The target is a transcriptional repressor from a Saprospiraceae bacterium, possibly a single domain of it: MEIHQLSWKEVLNSRSLKATQVRLKLLQILEQRTSATPYSILLKSMTPVDRVTLYRTLESLLNQGIIHEAYSEHEETYFALCGRECNEVNHNHKHIHFKCIRCNEVTCMHASLQHEIEVPGVEIHHWSIVATGICNHCCKA

The starting binder is a nanobody, numbered sequentially along its chain: QVQLQESGGGLVQPGGSLRLSCAASGSTIIGYSFGWYRQPPGKQREWVATIGILGSTKYADSVKGRFAISRDNAKNTVYLQMNDLKPEDTAVYYCNANLGGPQSWGQGTQVTVSS

A model of the two together, with the target as the first chain:
């Protein structure tokens, strides 16, 4: 626990964010999961942190690029750490956020593309693809 | 526990516009996602639009480009702007609040599109 908090403390400070206990706890929850974390799980896991504080914590981390919205649907939003999933893939920063409709897990998967995405007149810093389907585990059931 | 009251429905001619409001009480809407649903006469309730906790939006294909969902956290209110209305948009419109599972529903507001 303390080793992880010190690591996140440096990340937060590098982005001009104070390393509050709420921010550290949120990041630790996200770090411990192998898939993106649904908002409903964060609500429960962050107790007794109230809903407004959780929302503003998510907002600040999103705005600083420490976390991202991995998938969103009308009943649930999923959050994941930035860099962890992209850096671990090691493929030109290209990835898919895949939601399994049977188990509801959302994962970051690598993808190989022949060409970079280009849009005239803009500077693209990152992109991602969202897909839904049935994961390998649920297909074998 | 959030309580929801829709307003802004009414009778409108085809091609017209309406703006529905969903006023929330009993709790701040911060941290809730919201949806608009509608129930046409004699049919089951169907999804229309959703706005997430951080403002991302999604729409049913039948309303894309004509409807716009929005939220104003300071006014504790969610809106549905409905443009270019068609007779098939006639329905009771319901506001829905979702807090990671538990849902709250409004009473509904009637929208009638007829010449």

Every structure and every change in binding described here is a computed prediction, not a measurement.

What happens with L54F+K58Y in the binder's CDR2, where L54 rests on the target's Y55, L62 and F79, and K58 only grazes its S72 and E73? This mutant is predicted to be advantageous and becomes the running best. F54 adds the target's L58 and E59 to the old contacts, although the binder's I53 loses touch with F79. Y58 hydrogen-bonds to S72 and lies against S72, E73 and H74. Both rings probably cover more surface, but the credit cannot be divided between them.

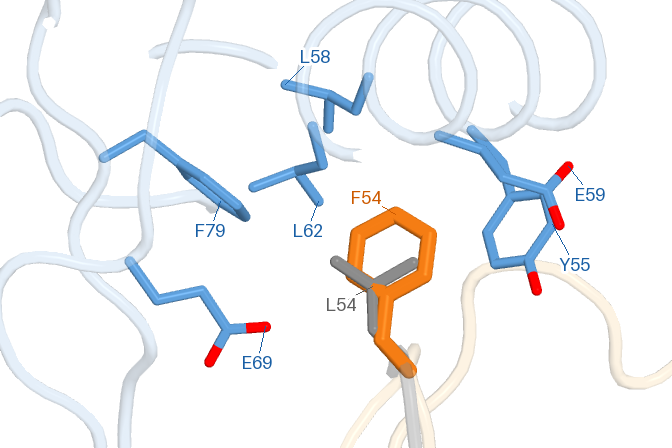
L54F beside the target's Y55, L62 and F79, with the old side chain gray, the new one orange and target residues blue. Throughout, dashed lines are the polar contacts of just the one model drawn; the text goes by what most predictions agree on, which may be fewer bonds.

How does I30Y+L99W fare, given that I30 in CDR1 touches the target's V52 and Y55 and bonds through its backbone to R51, while L99 in CDR3 meets L43 and R51? It is inferior by the score and is dropped. Y30 keeps the backbone bond and trades V52 for R56, while W99 hardly reaches either partner. One or both rings may be too bulky to settle in.

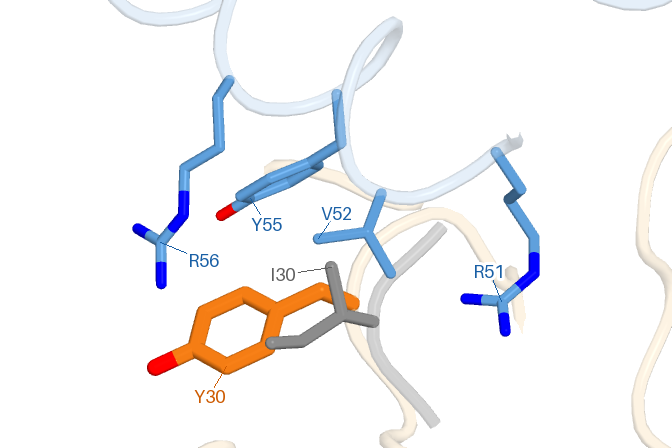
I30Y with the target's R51, V52, Y55 and R56.

What about S33H, at a CDR1 serine that has no lasting contact with the target? The replacement is predicted to be helpful and joins the running best. H33 sits against the target's Y39, E75 and E76 and hydrogen-bonds to T77. A ring with polar nitrogens seems to suit this mix of aromatic and polar neighbours, spanning a gap that serine could not.

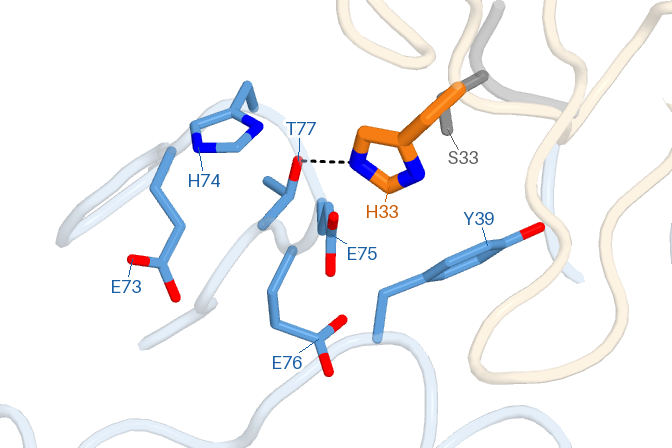
S33H among the target's Y39, E75, E76 and T77.

How does L99F on its own affect a position that leans on the target's L43 and R51? The prediction is that it is harmful, so leucine stays. F99 touches the same two residues, and the contacts do not explain the loss.

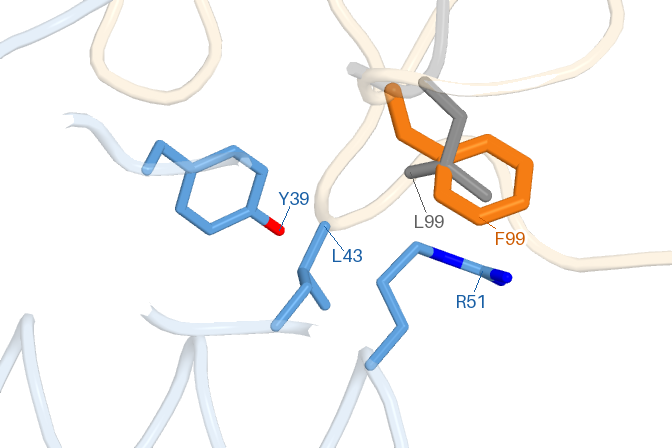
L99F near the target's Y39, L43 and R51.

And what if L99A shortens that same side chain beside the target's L43 and R51? This is predicted to be tolerated, with no gain to carry forward. A99 scarcely meets either residue, which suggests that leucine's contacts contribute little. Position 99 seems more sensitive to a large ring than to lost bulk.

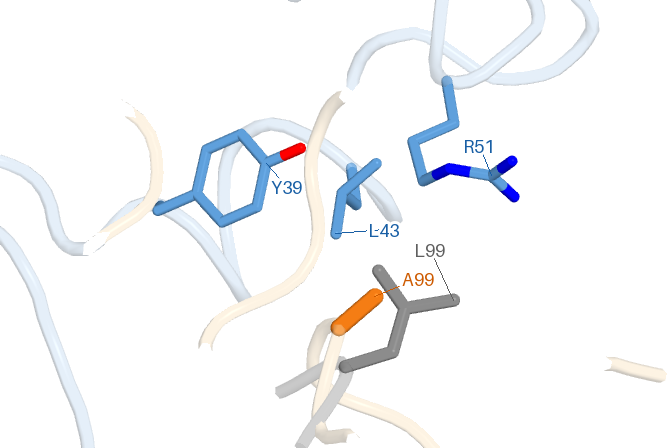
L99A near the target's Y39, L43 and R51.

What follows from G31E+F54V, when the backbone of G31 in CDR1 bonds to the target's Y39 and F54 covers the patch around Y55, L62 and F79? The pair is predicted to be severely damaging and is discarded. The mutant cannot be placed reliably on the target, so there are no new contacts to read. Crowding at 31 or lost coverage at 54 could each be responsible.

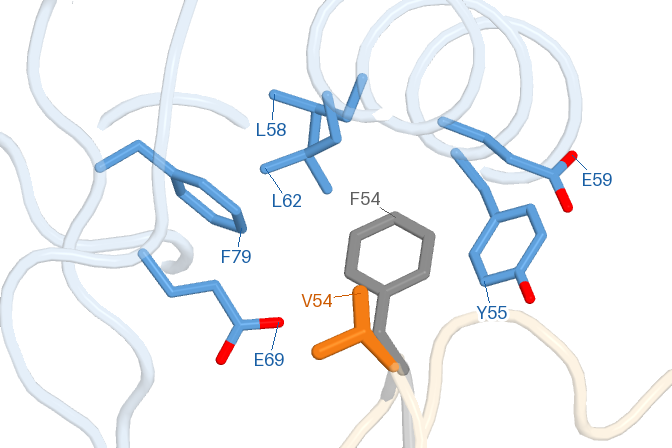
F54V laid onto the earlier design's pose, with the target's Y55, L58, E59, L62, E69 and F79.

What does Q103K do in CDR3, where the glutamine just brushes the target's E75? It is predicted to be harmless but no improvement, and the running best keeps Q103. K103 does form a salt bridge with E75. Such a pairing may only repay the cost of shedding water and restraining a flexible side chain.

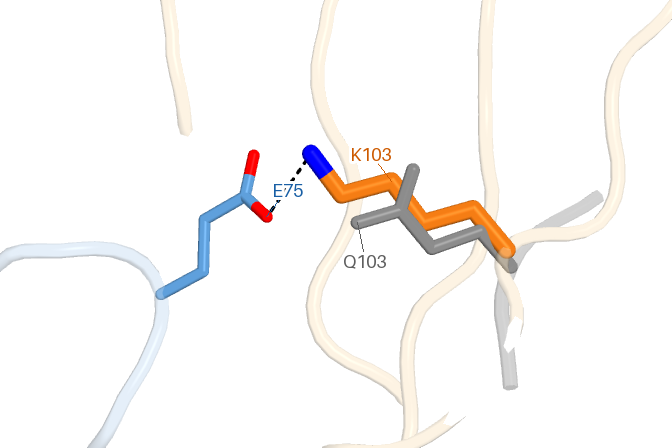
Q103K and the target's E75.

Where does H33A+F54Y lead, with H33 touching the target's Y39 and E75 to T77, and F54 lying on the Y55 patch? By the score it is far inferior, and neither replacement is kept. No trustworthy binding arrangement emerges. Alanine cannot supply histidine's contacts, and tyrosine brings a hydroxyl to a largely nonpolar site, so both may contribute.

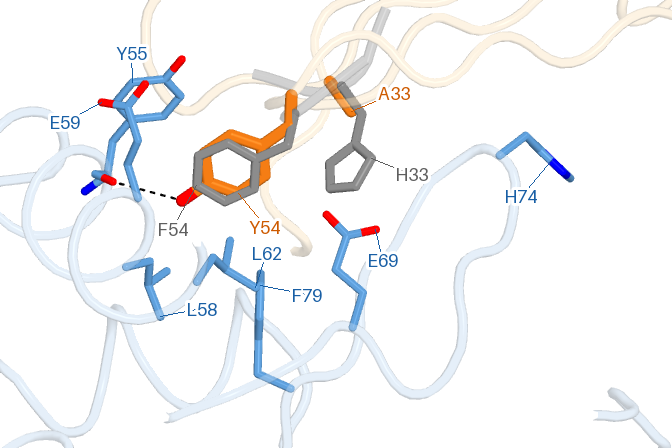
F54Y+H33A, with the target's Y55, L62, H74 and F79 among the residues drawn.

How do two methionines behave in F54M+L99M, replacing the ring on the target's Y55 patch and the leucine by its L43 and R51? This mutant is predicted to be harmful and is set aside. M99 retains both partners, while M54 keeps all but E59. A flexible chain may fill the patch less well than a flat ring, though the effect of M99 cannot be separated out.

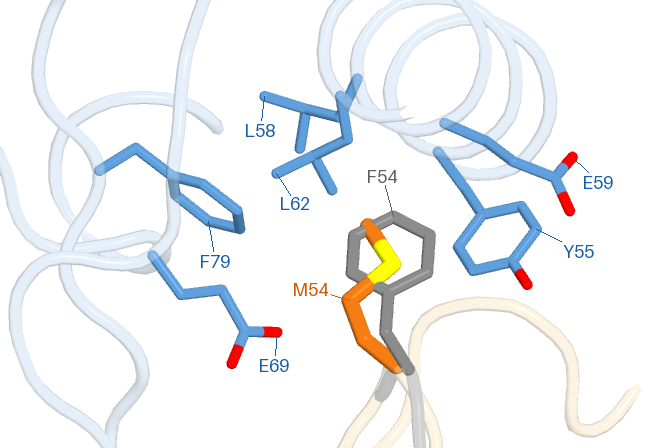
F54M against the target's Y55, L58, E59, L62 and F79.

What comes of Y32F, which removes the hydroxyl from a CDR1 ring resting on the target's R51? The replacement is predicted to be tolerated, leaving the running best unchanged. F32 rests on R51 too, so the contact probably depends on the ring and not on its hydroxyl.

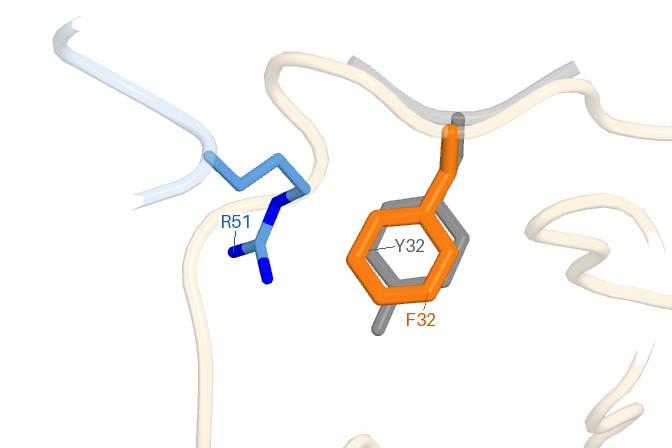
Y32F next to the target's R51.

What is the effect of S27I+I30L in CDR1, where S27 hydrogen-bonds to the target's R51, and I30 adds a backbone bond to R51 and contacts with V52 and Y55? It proves inferior by the score and goes no further. I27 has no hydroxyl to offer and only skims R51. L30 keeps the backbone bond and Y55 but lets go of V52. Either loss could account for the result.

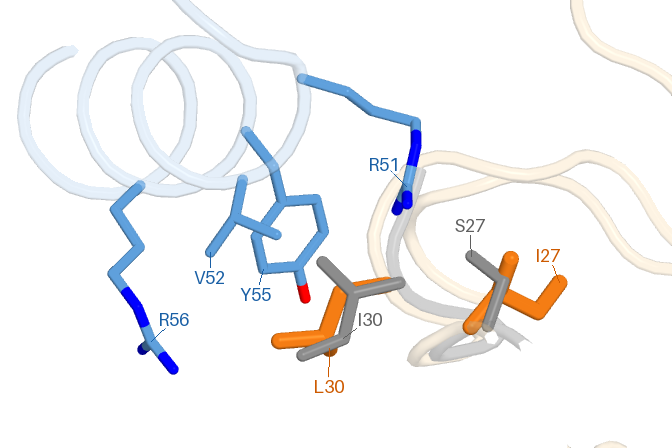
I30L+S27I with the target's R51, V52, Y55 and R56.

How does the binder respond to F54R+Y58N, which exchanges the ring on the target's Y55 patch and the ring along its S72 and E73 for polar side chains? The predicted damage is large, and the running best stands. The complex is too uncertain to assign contacts. Losing both rings plausibly leaves CDR2 with too little to hold on by.

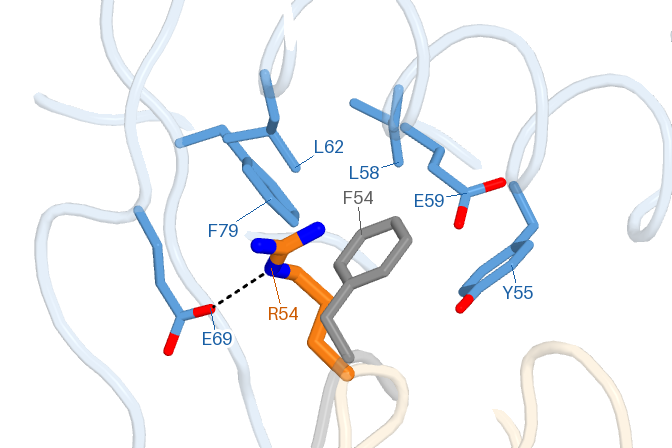
F54R with the target's Y55, L58, E59, L62, E69 and F79.

Then what does F54R do alone on the target's Y55 patch, with the binder's Y58 left in place? It is predicted to be damaging, though less so than the pair, and is not adopted. R54 forms a salt bridge with the target's E69 but keeps only L62 of the old partners, while the binder's I53 picks up Y55. The charge pair apparently cannot make up for the lost nonpolar contact. The comparison also suggests that Y58N added to the previous mutant's loss.

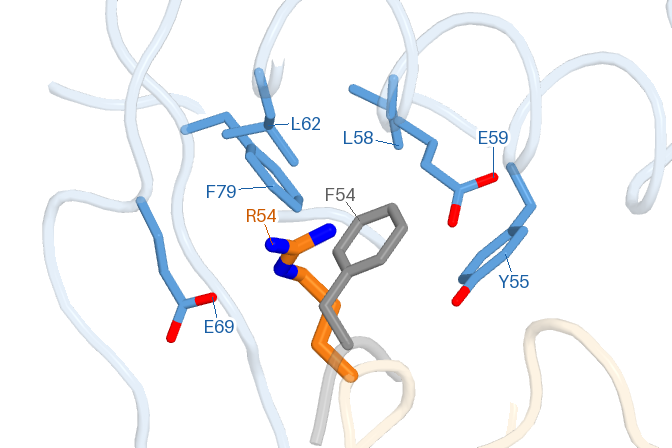
F54R among the target's Y55, L62, E69 and F79.

What of F54Y+S56I, combining a hydroxyl on the ring over the target's Y55 patch with a replacement of the CDR2 serine that grazes its E69 and S72? The combination is predicted to be very harmful and is rejected. Y54 hydrogen-bonds to the backbone of the target's Y55 and E59 but no longer meets L58, and I56 only skims E69. Burying a hydroxyl may cost more than those bonds return. Both mutants containing Y54 fare badly, but each carries a second replacement, so tyrosine's share is uncertain.

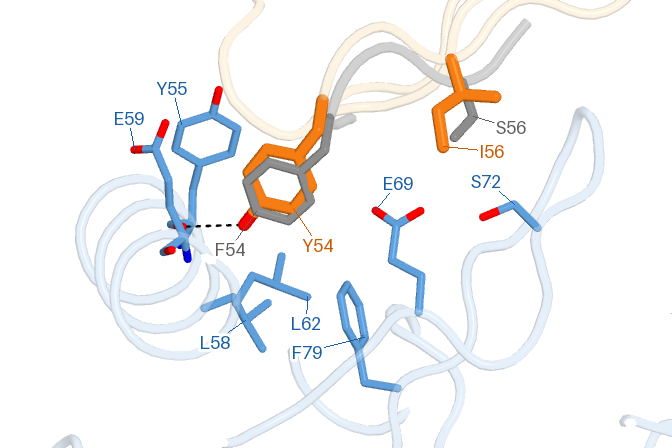
F54Y+S56I, with the target's Y55, E59, L62, E69, S72 and F79.

What does Y58H make of a position that now hydrogen-bonds to the target's S72, including its backbone, and lies along S72 and E73? This mutant is superior by the score and takes over as the running best. H58 gives up the backbone bond, keeps the other bond to S72, and touches S72, E73 and H74. The smaller polar ring may fit this edge more closely, although the contacts differ too little to be sure.

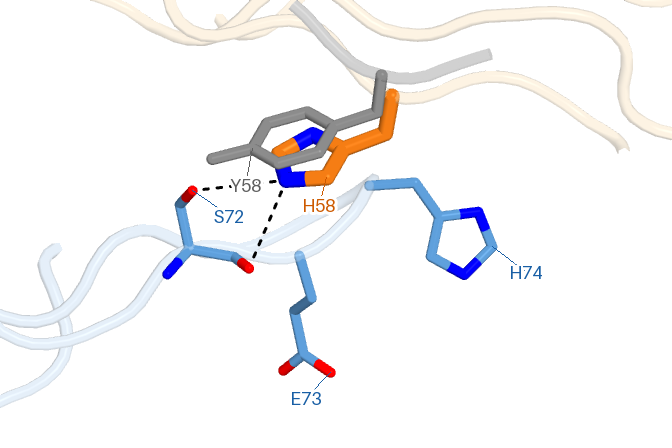
Y58H along the target's S72, E73 and H74.

How does Y32K work out, putting lysine where the ring rests on the target's R51? It is predicted to be harmful, and tyrosine remains. K32 still touches R51 but brings two positive charges together. The binder also loses the contacts of H33 and Y37 with E75, and that of L99 with R51. Repulsion probably unsettles the surrounding interface, which fits with neutral phenylalanine being tolerated here.

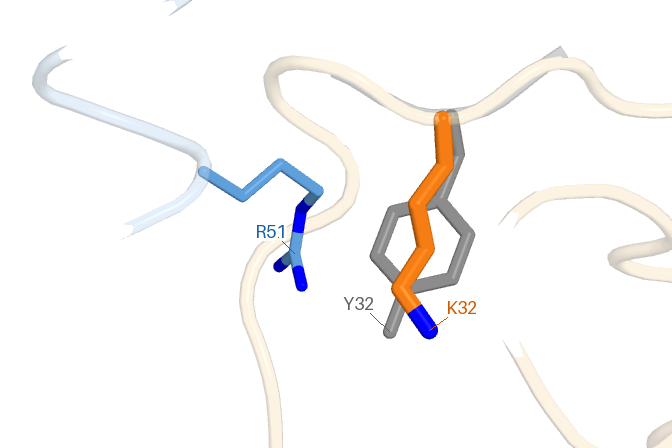
Y32K next to the target's R51.

What does G31E do by itself, at the glycine whose backbone bonds to the target's Y39? It is predicted to be strongly damaging and is not retained. No dependable placement on the target is found. There may be no room for glutamate, or the loop may need a backbone shape that favors glycine. This replacement could have been enough to explain the G31E+F54V result, so the effect of valine at 54 remains unknown.

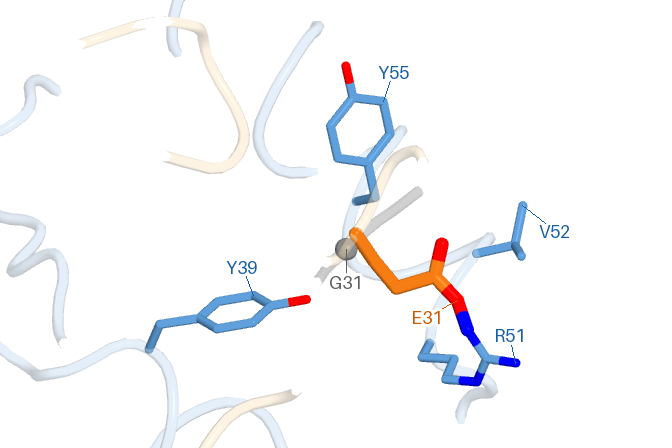
G31E with the target's Y39, R51, V52 and Y55.

The overall best design carries S33H+L54F+K58H and is far superior to the start by the score, with a predicted interface of moderate confidence. Its sequence is: QVQLQESGGGLVQPGGSLRLSCAASGSTIIGYHFGWYRQPPGKQREWVATIGIFGSTHYADSVKGRFAISRDNAKNTVYLQMNDLKPEDTAVYYCNANLGGPQSWGQGTQVTVSS

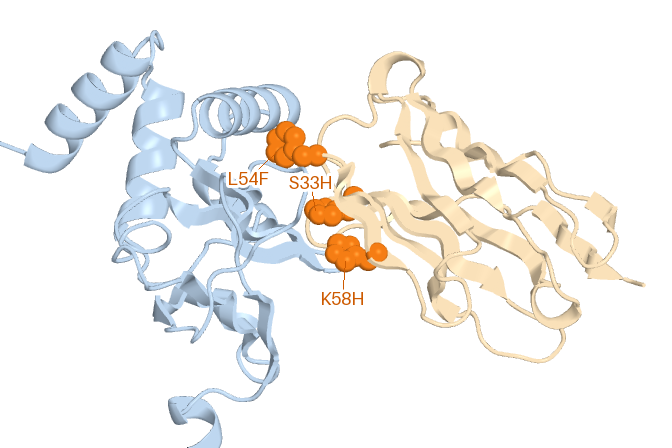
The whole final complex, with the target pale blue, the binder pale orange and side chains that differ from the start as orange spheres.

For this target, the predictions favor a nonpolar ring at binder position 54, spread over the target's Y55, L58, L62 and F79, with I53 beside it on Y39 and F79. They favor histidine at 33, reaching Y39 and E75 to T77, and histidine at 58, along S72 to H74, where the binder's W47 and T50 also meet H74. Around the target's R51 they favor keeping the hydrogen bonds from S27 and the backbones of T28 and I30, along with a neutral aromatic ring at 32. Glycine is best kept at 31, while leucine or alanine serves at 99. They disfavor glutamate at 31, lysine at 32, arginine at 54 and phenylalanine at 99, and, less certainly, tyrosine at 54 and tryptophan at 99. Neither new salt bridge, to the target's E69 or E75, comes with a predicted gain in binding.